# Fitting a nanobody to a GH36 C-terminal domain

A surface that mixes aromatic and aliphatic side chains with lysine, arginine and exposed backbone poses an awkward chemical problem: a binder must cover the nonpolar parts without stranding the polar ones. Such a site, formed by strands, helix and loops, lay on the GH36 C-terminal domain-containing protein from Lactiplantibacillus, and the binder was a 118-residue nanobody. Every structure and effect on binding here was computed, not measured.

Target sequence: MIKYQQLKSTFIKAHFYRLPTTRHVVAWLLVTADKKQAICCYLNGLNSAVKTQHPLPLHYLDAELTYSDSSGNSYTGHQLNTMGIPLKPTNADFTSQLIYLRQS

Starting nanobody: QVQLQESGGGLVQAGGSLRLSCAASAALSDIILMGWYRQAPGKERAAAAAAGLTGFTTAADSVKGRFTISRDNAKNTVYLQMNSLKPEDTAVYYCAAILWDDSGKTYWGQGTQVTVSS

Here is the predicted structure of the unmutated complex.
């Protein structure tokens, strides 16, 4: 389990972006200046039967880097920026989720 | 754990302004993200604006240019300045936060009522 308290100093000066989303998800991205680490936060604000059908494009990562999530899945920055990251399914409204990405 | 206390709601005429406050019991540096959400009568809760630890961005398209978010780190408080208010802005406004030491858990305030009369 990732401990976000340990990442605070890394992200204190990170760039903060609001991500374009569908009406059912609100999302933000924190990206370190060197783009080697990022945290995506997303919130399900509305009840919808199709909450996880579309991956969330992140836009602001380094397209040339490869990133890993805390589960060990691997993505190129290009893929994350354009096709997006899969969102975890949820059966509850008004929940939030964090995804930590690190250069691999 | 964090406690969030909203204040500043009330009744205002269309075209008027209000400033909402959200005071946090934890230092703002312990908070990844704070945001404002609103729930209109008979509607689902939706985001209005958000601010991050090191900077901020705004805000649903319906409130763009009218609502501005700001923070006062010394008071551990985030503000929502609401200008040019419209009757459709009538809602309960909630403050929410995500902390560095939580794995994505969202903390919510109790809400403050904003009513915009025509």
């Amino acid at each position: 389990m990732i401990k976000y308290q340990q990442l605070k100093s890394t992200f204190i000066k990170a760039h903060f972006y609001r991500l374009p989303t569908t009406r059912h998800v609100v999302a933000w991205l924190l990206v370190t200046a060197d783009k080697k680490q990022a945290i995506c936060c997303y919130l399900n604000g509305l009840n919808s039967a199709v909450k996880t059908q579309h991956p969330l494009p992140l836009h602001y990562l380094d397209a040339e880097l490869t990133y890993s999530d805390s589960s060990g899945n691997s993505y190129t920055g290009h893929q994350l920026n354009t096709m997006g990251i899969p969102l975890k399914p949820t059966n509850a409204d008004f929940t939030s989720q964090l995804i930590y990405l690190r250069q691999s | 754990q964090v406690q969030l206390q909203e204040s500043g709601g009330g009744l205002v005429q269309a075209g008027g302004s209000l400033r909402l406050s959200c005071a946090a019991s934890a230092a703002l540096s312990d908070i990844i993200l704070m945001g404002w959400y609103r729930q209109a009568p008979g509607k689902e809760r939706a985001a209005a604006a958000a601010a991050g630890l090191t900077g901020f961005t705004t805000a649903a398209d319906s409130v763009k240019g009218r609502f501005t978010i700001s923070r006062d780190n010394a008071k551990n408080t985030v503000y929502l300045q609401m200008n040019s208010l419209k009757p459709e802005d009538t809602a309960v406004y909630y403050c929410a936060a995500i902390l560095w030491d939580d794995s994505g858990k969202t903390y919510w305030g109790q809400g403050t009522q904003v009513t915009v009369s025509s």

Numbering is sequential along each chain, not by an antibody scheme, and every swap is in the binder. At the start, binder Leu33 (CDR1) and Ile98 (CDR3) lay on the target's strands, around Cys41. Binder Trp100 packed against target Tyr4, Leu7, Lys8, Phe11 and Ile39, while binder Gly104 and Thr106 hydrogen-bonded to target Ser96.

## 1. Leu53Ile/Phe56Gly/Thr58Trp/Ile98Trp

These swaps left the nanobody a much stronger predicted binder, and the variant became the running best. In CDR2, Thr58 had only grazed target Arg18, whereas Trp58 packed on Arg18 and Trp28. In CDR3, Trp98 kept target Cys41 and Leu98, gave up Ser96 and added Trp28, Tyr42 and Leu43. Ile53 and Gly56 made only light contact. Broad indole rings plausibly covered the strands better, though no swap was isolated.

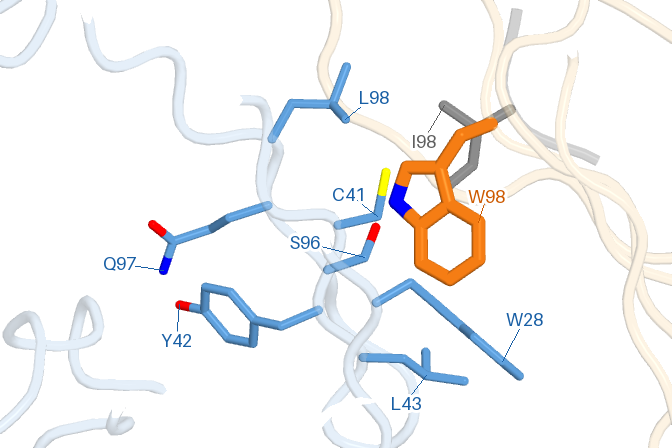
Ile98Trp near target Trp28, Cys41, Tyr42, Leu43 and Leu98, with the old side chain gray, the new one orange and target residues blue. In every panel, a dashed line is a polar contact in that particular model; the text follows the consensus of the predictions, so the two can differ.

## 2. Thr54Val/Trp98Ile/Lys105Pro

This combination was expected to weaken binding and was set aside. Back at isoleucine, binder position 98 lost target Trp28, Tyr42, Leu43 and Leu98. Val54 moved from target Ala14, Phe16 and Leu30 to Phe11 and Ile12, while Pro105 stayed peripheral. The smaller footprint at 98 seemed the likeliest cost.

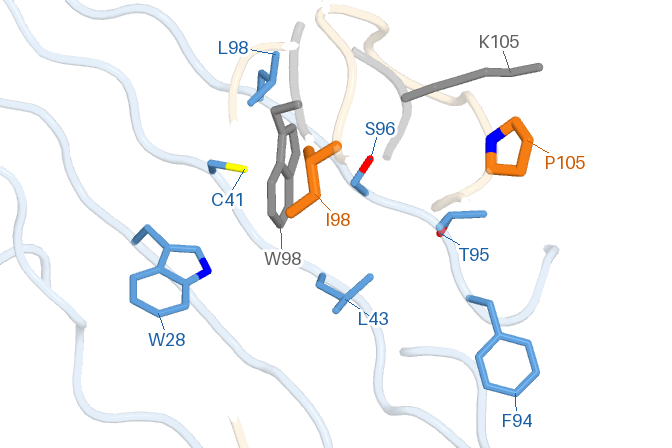
Trp98Ile and Lys105Pro near target Trp28, Cys41, Leu43, Phe94 and Ser96.

## 3. Ile32Gly/Ala50Thr/Gly52Ile

Judged against the running best, these swaps sharply diminished predicted binding, and the variant was dropped. No reliable complex emerged. Binder Ile32 had packed on target Leu30 and Leu98, which glycine could hardly do. Binder Ala50 and Gly52 had faced target Trp28 and Phe16, where branched replacements may have been cramped.

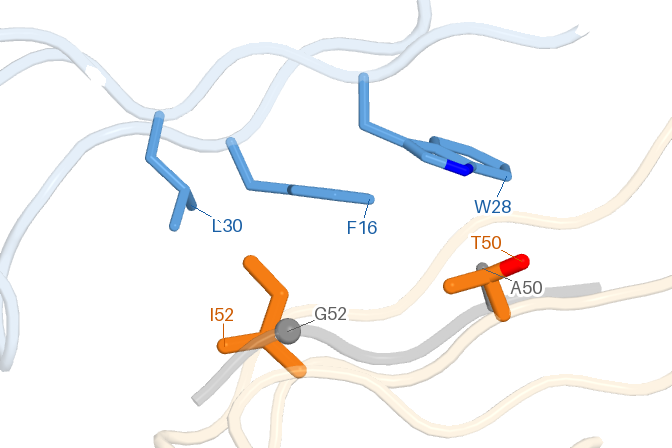
Ala50Thr and Gly52Ile beside target Phe16, Trp28 and Leu30.

## 4. Ile32Tyr/Gly52Ala/Thr57Asp/Gly104Tyr

With these swaps, predicted binding fell far below the running best, which stood. Tyr32 hydrogen-bonded to target Ser96, and Tyr104 reached target Lys88 and Gln97 in place of glycine's backbone bond to Ser96. Ala52 and Asp57 offered little. The pose shifted, pulling binder Leu33 off target Phe16 and Cys41 and breaking the salt bridge from binder Asp30 to target Lys8. The new contacts apparently did not repay those losses.

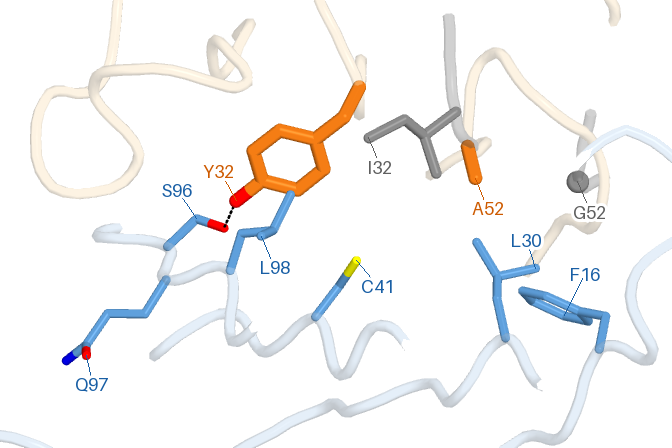
Ile32Tyr and Gly52Ala with target Phe16, Leu30, Cys41, Ser96 and Leu98.

## 5. Gly52Leu/Gly56Asp/Leu99Phe

This set left the nanobody about as good a predicted binder, so the running best stayed. In a shifted pose, Leu52 packed on target Phe16, Trp28 and Cys41. Asp56 formed a salt bridge with target Arg18 and a hydrogen bond to Trp28, and Phe99 reached target Tyr4. Binder Leu33 lost target Phe16 and Cys41, so it looked like an even trade, with one leucine taking over from another.

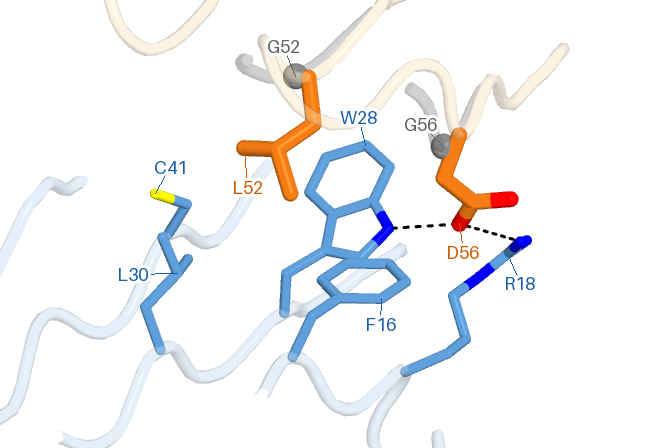
Gly56Asp and Gly52Leu near target Phe16, Arg18, Trp28 and Cys41, with the old binder laid onto the new pose.

## 6. Ser29Thr/Ile32Val/Leu33Asn

These CDR1 swaps were expected to weaken binding greatly and were not kept. Leu33 had covered target Phe16, Trp28 and Cys41, but Asn33 held only Trp28. The shorter Val32 lost target Leu30 and merely brushed Leu98, and Thr29 found no lasting partner. A polar amide and less hydrocarbon probably suited this greasy patch poorly.

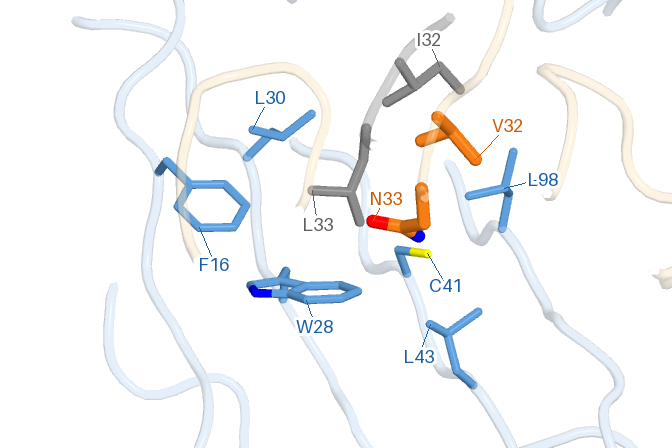
Leu33Asn and Ile32Val facing target Phe16, Trp28, Leu30, Cys41 and Leu98.

## 7. Leu33Tyr/Trp98Ala

Against the running best, this pair gave greatly diminished predicted binding and was discarded. Tyr33 kept the leucine's target partners, Phe16, Trp28 and Cys41. Ala98, however, only grazed target Cys41, giving up the broad cover of the indole. That was the obvious loss, although the tyrosine could have contributed.

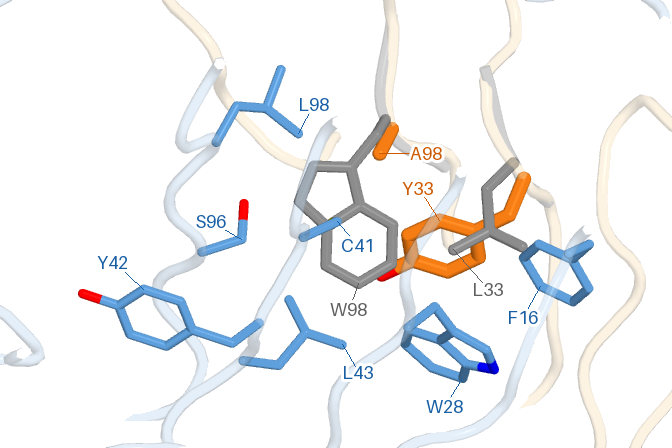
Leu33Tyr and Trp98Ala over target Phe16, Trp28, Cys41, Leu43 and Leu98.

## 8. Ser29Asp/Leu33Ile/Thr54Gly

Here predicted binding rose, and all three swaps entered the running best. Ile33 packed on the same target residues as leucine, Asp29 only brushed target Lys8, and Gly54 gave up threonine's packing. Elsewhere, binder Ile53 settled on target Ile12, and framework Glu44 gained target His24 and Asn47. Glycine may have let CDR2 relax, but the contacts did not clearly explain the gain.

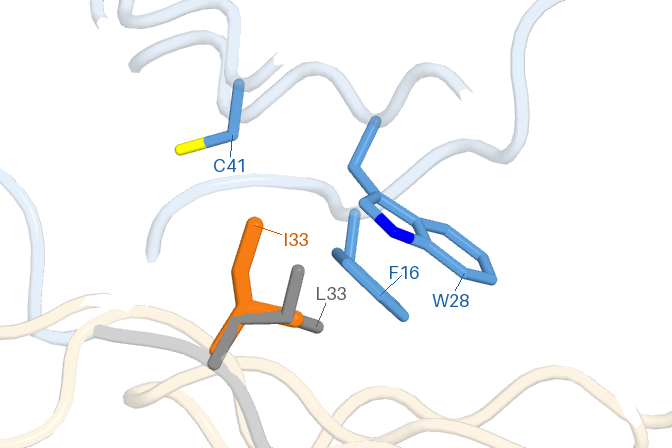
Leu33Ile against target Phe16, Trp28 and Cys41.

## 9. Ile33Leu/Trp58Thr

These reversions left the nanobody a much weaker predicted binder and were not retained. Leu33 kept the same partners. Thr58 touched target Phe16 and Arg18 but not Trp28, and framework Tyr37 lost its hydrogen bond to that tryptophan. Since Leu33 had served in an earlier running best, suspicion fell mainly on the missing indole at 58.

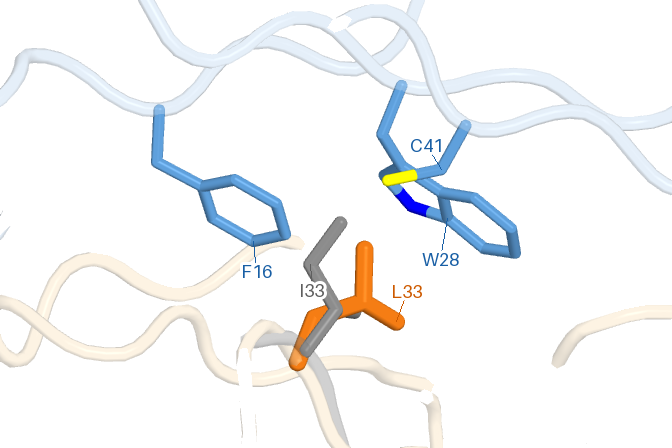
Ile33Leu beside target Phe16, Trp28 and Cys41.

## 10. Ile32Leu/Gly52Phe/Ile53Trp/Trp58Glu

This variant was expected to bind far more weakly and was dropped. Leu32 packed on target Leu98, Phe52 on Phe16 and Leu30, and Trp53 on Lys8 and Ile12. Glu58 lay against target Arg18 without forming a salt bridge and lost Trp28, as did framework Tyr37 and Ala47. Added bulk elsewhere seemingly could not compensate for uncovering that ring.

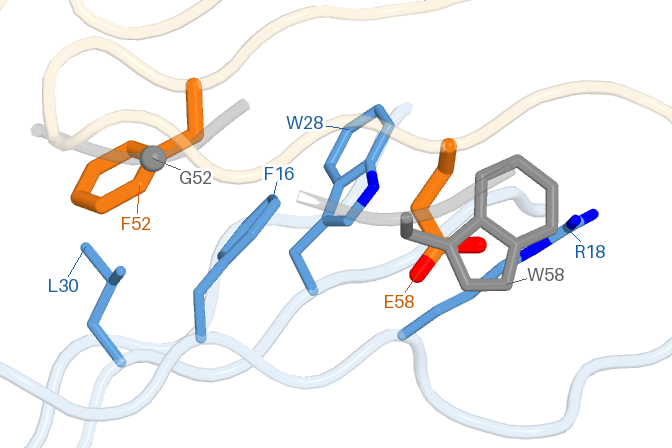
Trp58Glu and Gly52Phe near target Phe16, Arg18, Trp28 and Leu30.

## 11. Ile53Met/Gly54Phe/Thr57Trp

Judged against the running best, these CDR2 swaps diminished predicted binding and were set aside. Ile53 had packed on target Phe11 and Ile12, whereas the more flexible Met53 made no persistent contact. Phe54 picked up target Ile12, but Trp57 only grazed Phe16. Binder Asp29 gained a salt bridge to target Lys8, evidently too little to offset the rest.

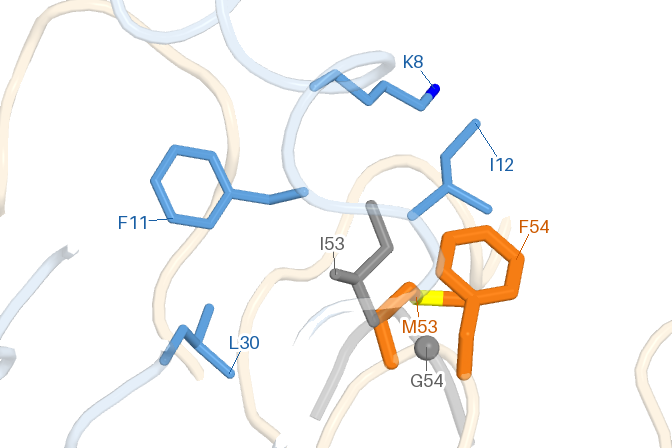
Gly54Phe and Ile53Met near target Lys8, Phe11, Ile12 and Leu30.

## 12. Ile32Leu/Gly52Val/Gly56Leu/Asp101Glu

With these swaps, predicted binding dropped steeply, and the running best stood. The complex could not be modelled with confidence. All four original residues had touched the target only lightly, so little direct packing was at stake. Replacing the two glycines near target Phe16 might have crowded or strained CDR2.

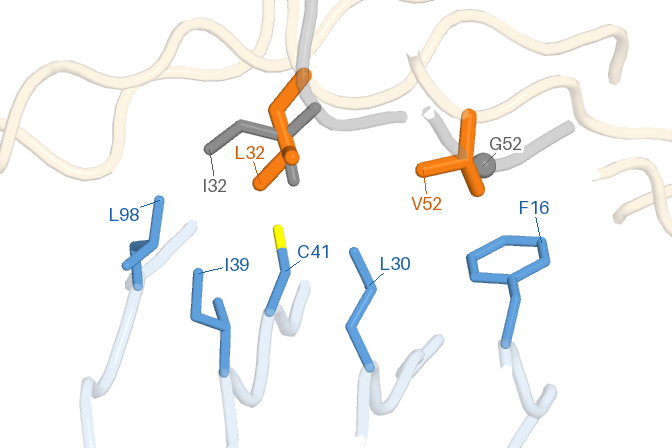
Ile32Leu and Gly52Val with target Phe16, Leu30, Ile39, Cys41 and Leu98.

## 13. Ile33Arg/Gly52Met/Gly54Trp/Trp58Gly

This set left the nanobody a far weaker predicted binder and was discarded. Again there was no trustworthy pose. Arg33 put a charge where isoleucine had met target Phe16, Trp28 and Cys41, Gly58 removed the ring from target Arg18 and Trp28, and two CDR2 glycines became bulky. Any of these could have been responsible.

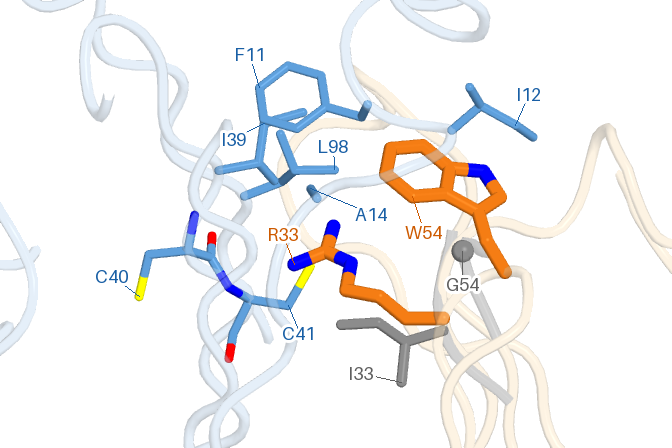
Ile33Arg and Gly54Trp with target Phe11, Ile12, Ile39, Cys41 and Leu98, the variant laid onto the earlier design's pose.

## 14. Gly52Phe/Gly104His

This pair was expected to weaken binding greatly and was not kept. Phe52 packed widely, on target Phe11, Ile12, Ala14, Phe16 and Leu30. His104 bonded to target Gln97 instead of Ser96, whose backbone partner became binder Lys105. Meanwhile, binder Trp98 and Tyr37 both lost target Trp28, suggesting that the added bulk had disturbed more valuable contacts.

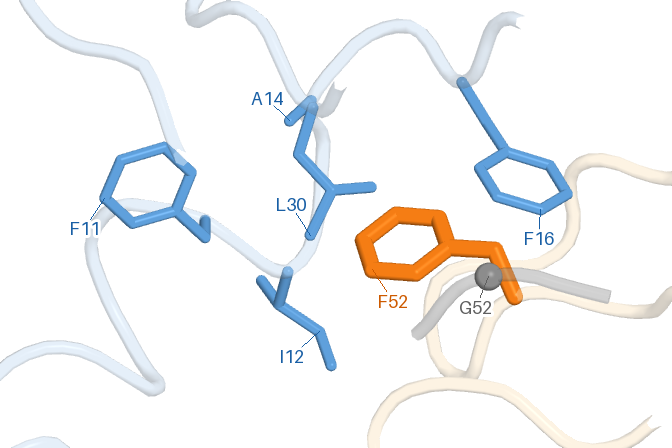
Gly52Phe among target Phe11, Ile12, Ala14, Phe16 and Leu30.

## 15. Ile33Tyr/Leu99Gln

Relative to the running best, these swaps diminished predicted binding and were dropped. Tyr33 kept target Phe16 and Trp28 but lost Cys41, while Gln99 skimmed target Leu98 much as leucine had. Framework Tyr37 lost target Val26 and its bond to Trp28. The larger ring at 33 may have fitted less well, despite a new salt bridge from binder Asp29 to target Lys8.

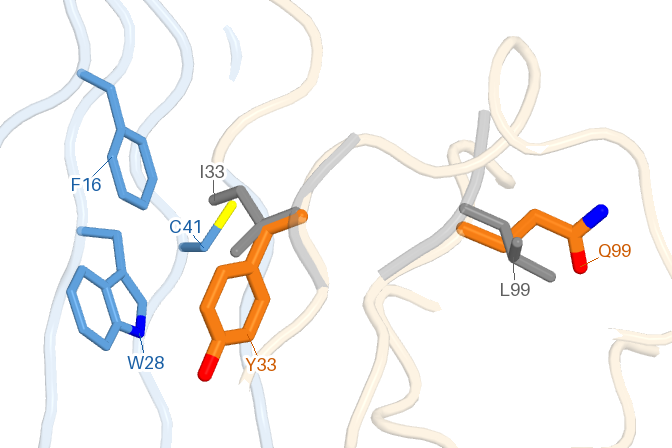
Ile33Tyr against target Phe16, Trp28 and Cys41.

## 16. Ser103Asn/Lys105Pro

With these CDR3 swaps, predicted binding went up, and the variant became the running best. Asn103 lightly touched target Ser96, Gln97 and Leu98, where serine had made no lasting contact, and Pro105 grazed Ser96 as lysine had. Farther away, binder Asp30 and Ile31 engaged target Tyr4 and binder Ile33 added target Leu30, although Asp30 lost its salt bridge to target Lys8. Proline may have stiffened the loop usefully, but it had also appeared in the weaker variant 2 and was never tested alone.

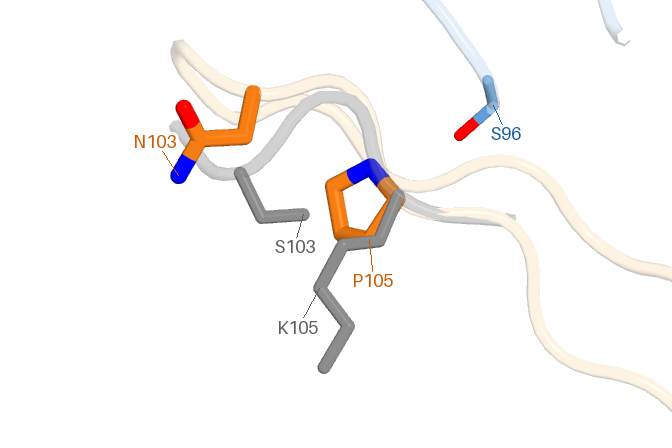
Ser103Asn and Lys105Pro beside target Ser96.

## 17. Gly104Leu/Pro105Phe/Thr106Val

These swaps left the nanobody a much weaker predicted binder and were not retained. Leu104 kept the backbone bond to target Ser96 and added packing on Gln97 and Leu98, while Phe105 stayed marginal. Val106, similar to threonine in shape but lacking its hydroxyl, lost both the side-chain and backbone bonds to target Ser96. This polar spot probably needed hydrogen bonding more than extra hydrocarbon.

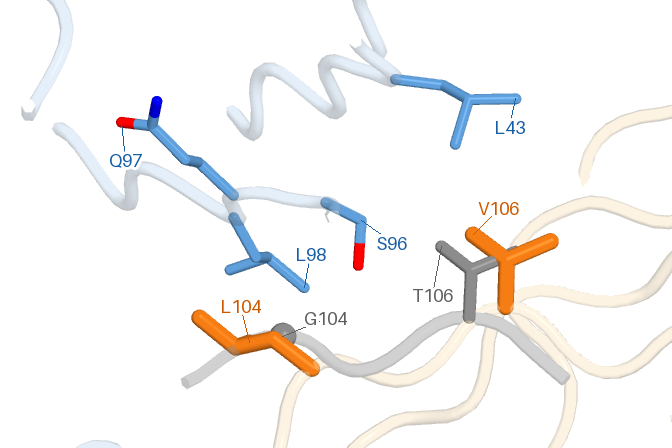
Gly104Leu and Thr106Val near target Leu43, Ser96, Gln97 and Leu98.

## 18. Gly52Ser/Gly54Ile/Trp58Ser/Leu99Phe

This combination was expected to weaken binding greatly, and the running best stood. Ser58 kept target Phe16 but lost Arg18 and Trp28. Ile54 packed on target Lys8 and Ile12 but lacked glycine's backbone-to-backbone bond with Lys13. Ser52 and Phe99 made only glancing contact. The lost indole and backbone bond were the most plausible costs.

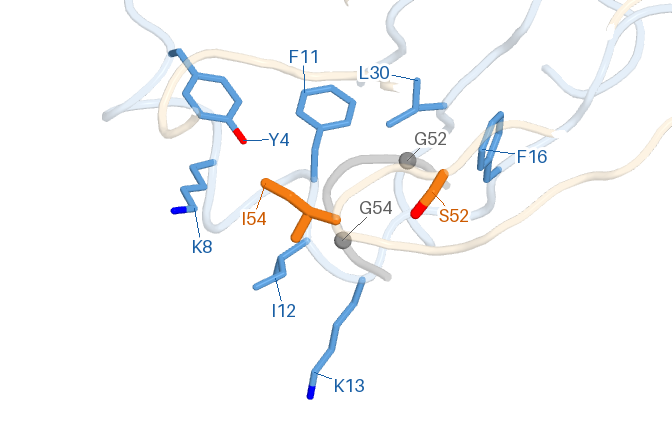
Gly54Ile and Gly52Ser near target Lys8, Ile12, Lys13 and Phe16.

## What the target wants from a binder

The best design was variant 16, which also carried the swaps of variants 1 and 8. It had a confidently modelled interface and was predicted to bind far better than the start.

Final nanobody: QVQLQESGGGLVQAGGSLRLSCAASAALDDIIIMGWYRQAPGKERAAAAAAGIGGGTWAADSVKGRFTISRDNAKNTVYLQMNSLKPEDTAVYYCAAWLWDDNGPTYWGQGTQVTVSS

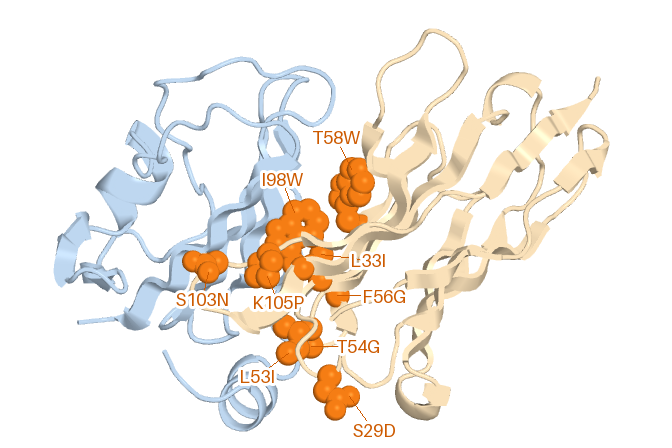
The final complex, with the target pale blue, the binder pale orange and side chains that differ from the start as orange spheres.

The predictions favored broad nonpolar cover around target Trp28. Binder Trp58 lay on target Phe16, Arg18 and Trp28, binder Trp98 on Trp28, Cys41 and Leu43, and an aliphatic Ile33 on Phe16, Trp28, Leu30 and Cys41. Binder Ile53 and Trp100 covered the region around target Tyr4, although Trp100 was never varied. Polar anchors completed the interface: binder Gly104 and Thr106 to target Ser96, binder Gly54 to target Lys13, framework Tyr37 to target Trp28, and the CDR1 backbone to target Tyr4.

With the caution that swaps always came in groups, the predictions disfavored smaller residues at binder positions 58 and 98, polar, charged or aromatic ones at 33, and replacing Gly104 or Thr106. Glycine was the safest choice at 52, where only leucine, in a shifted pose, broke even. Above all, they argued against gaining peripheral contacts at the price of uncovering target Trp28.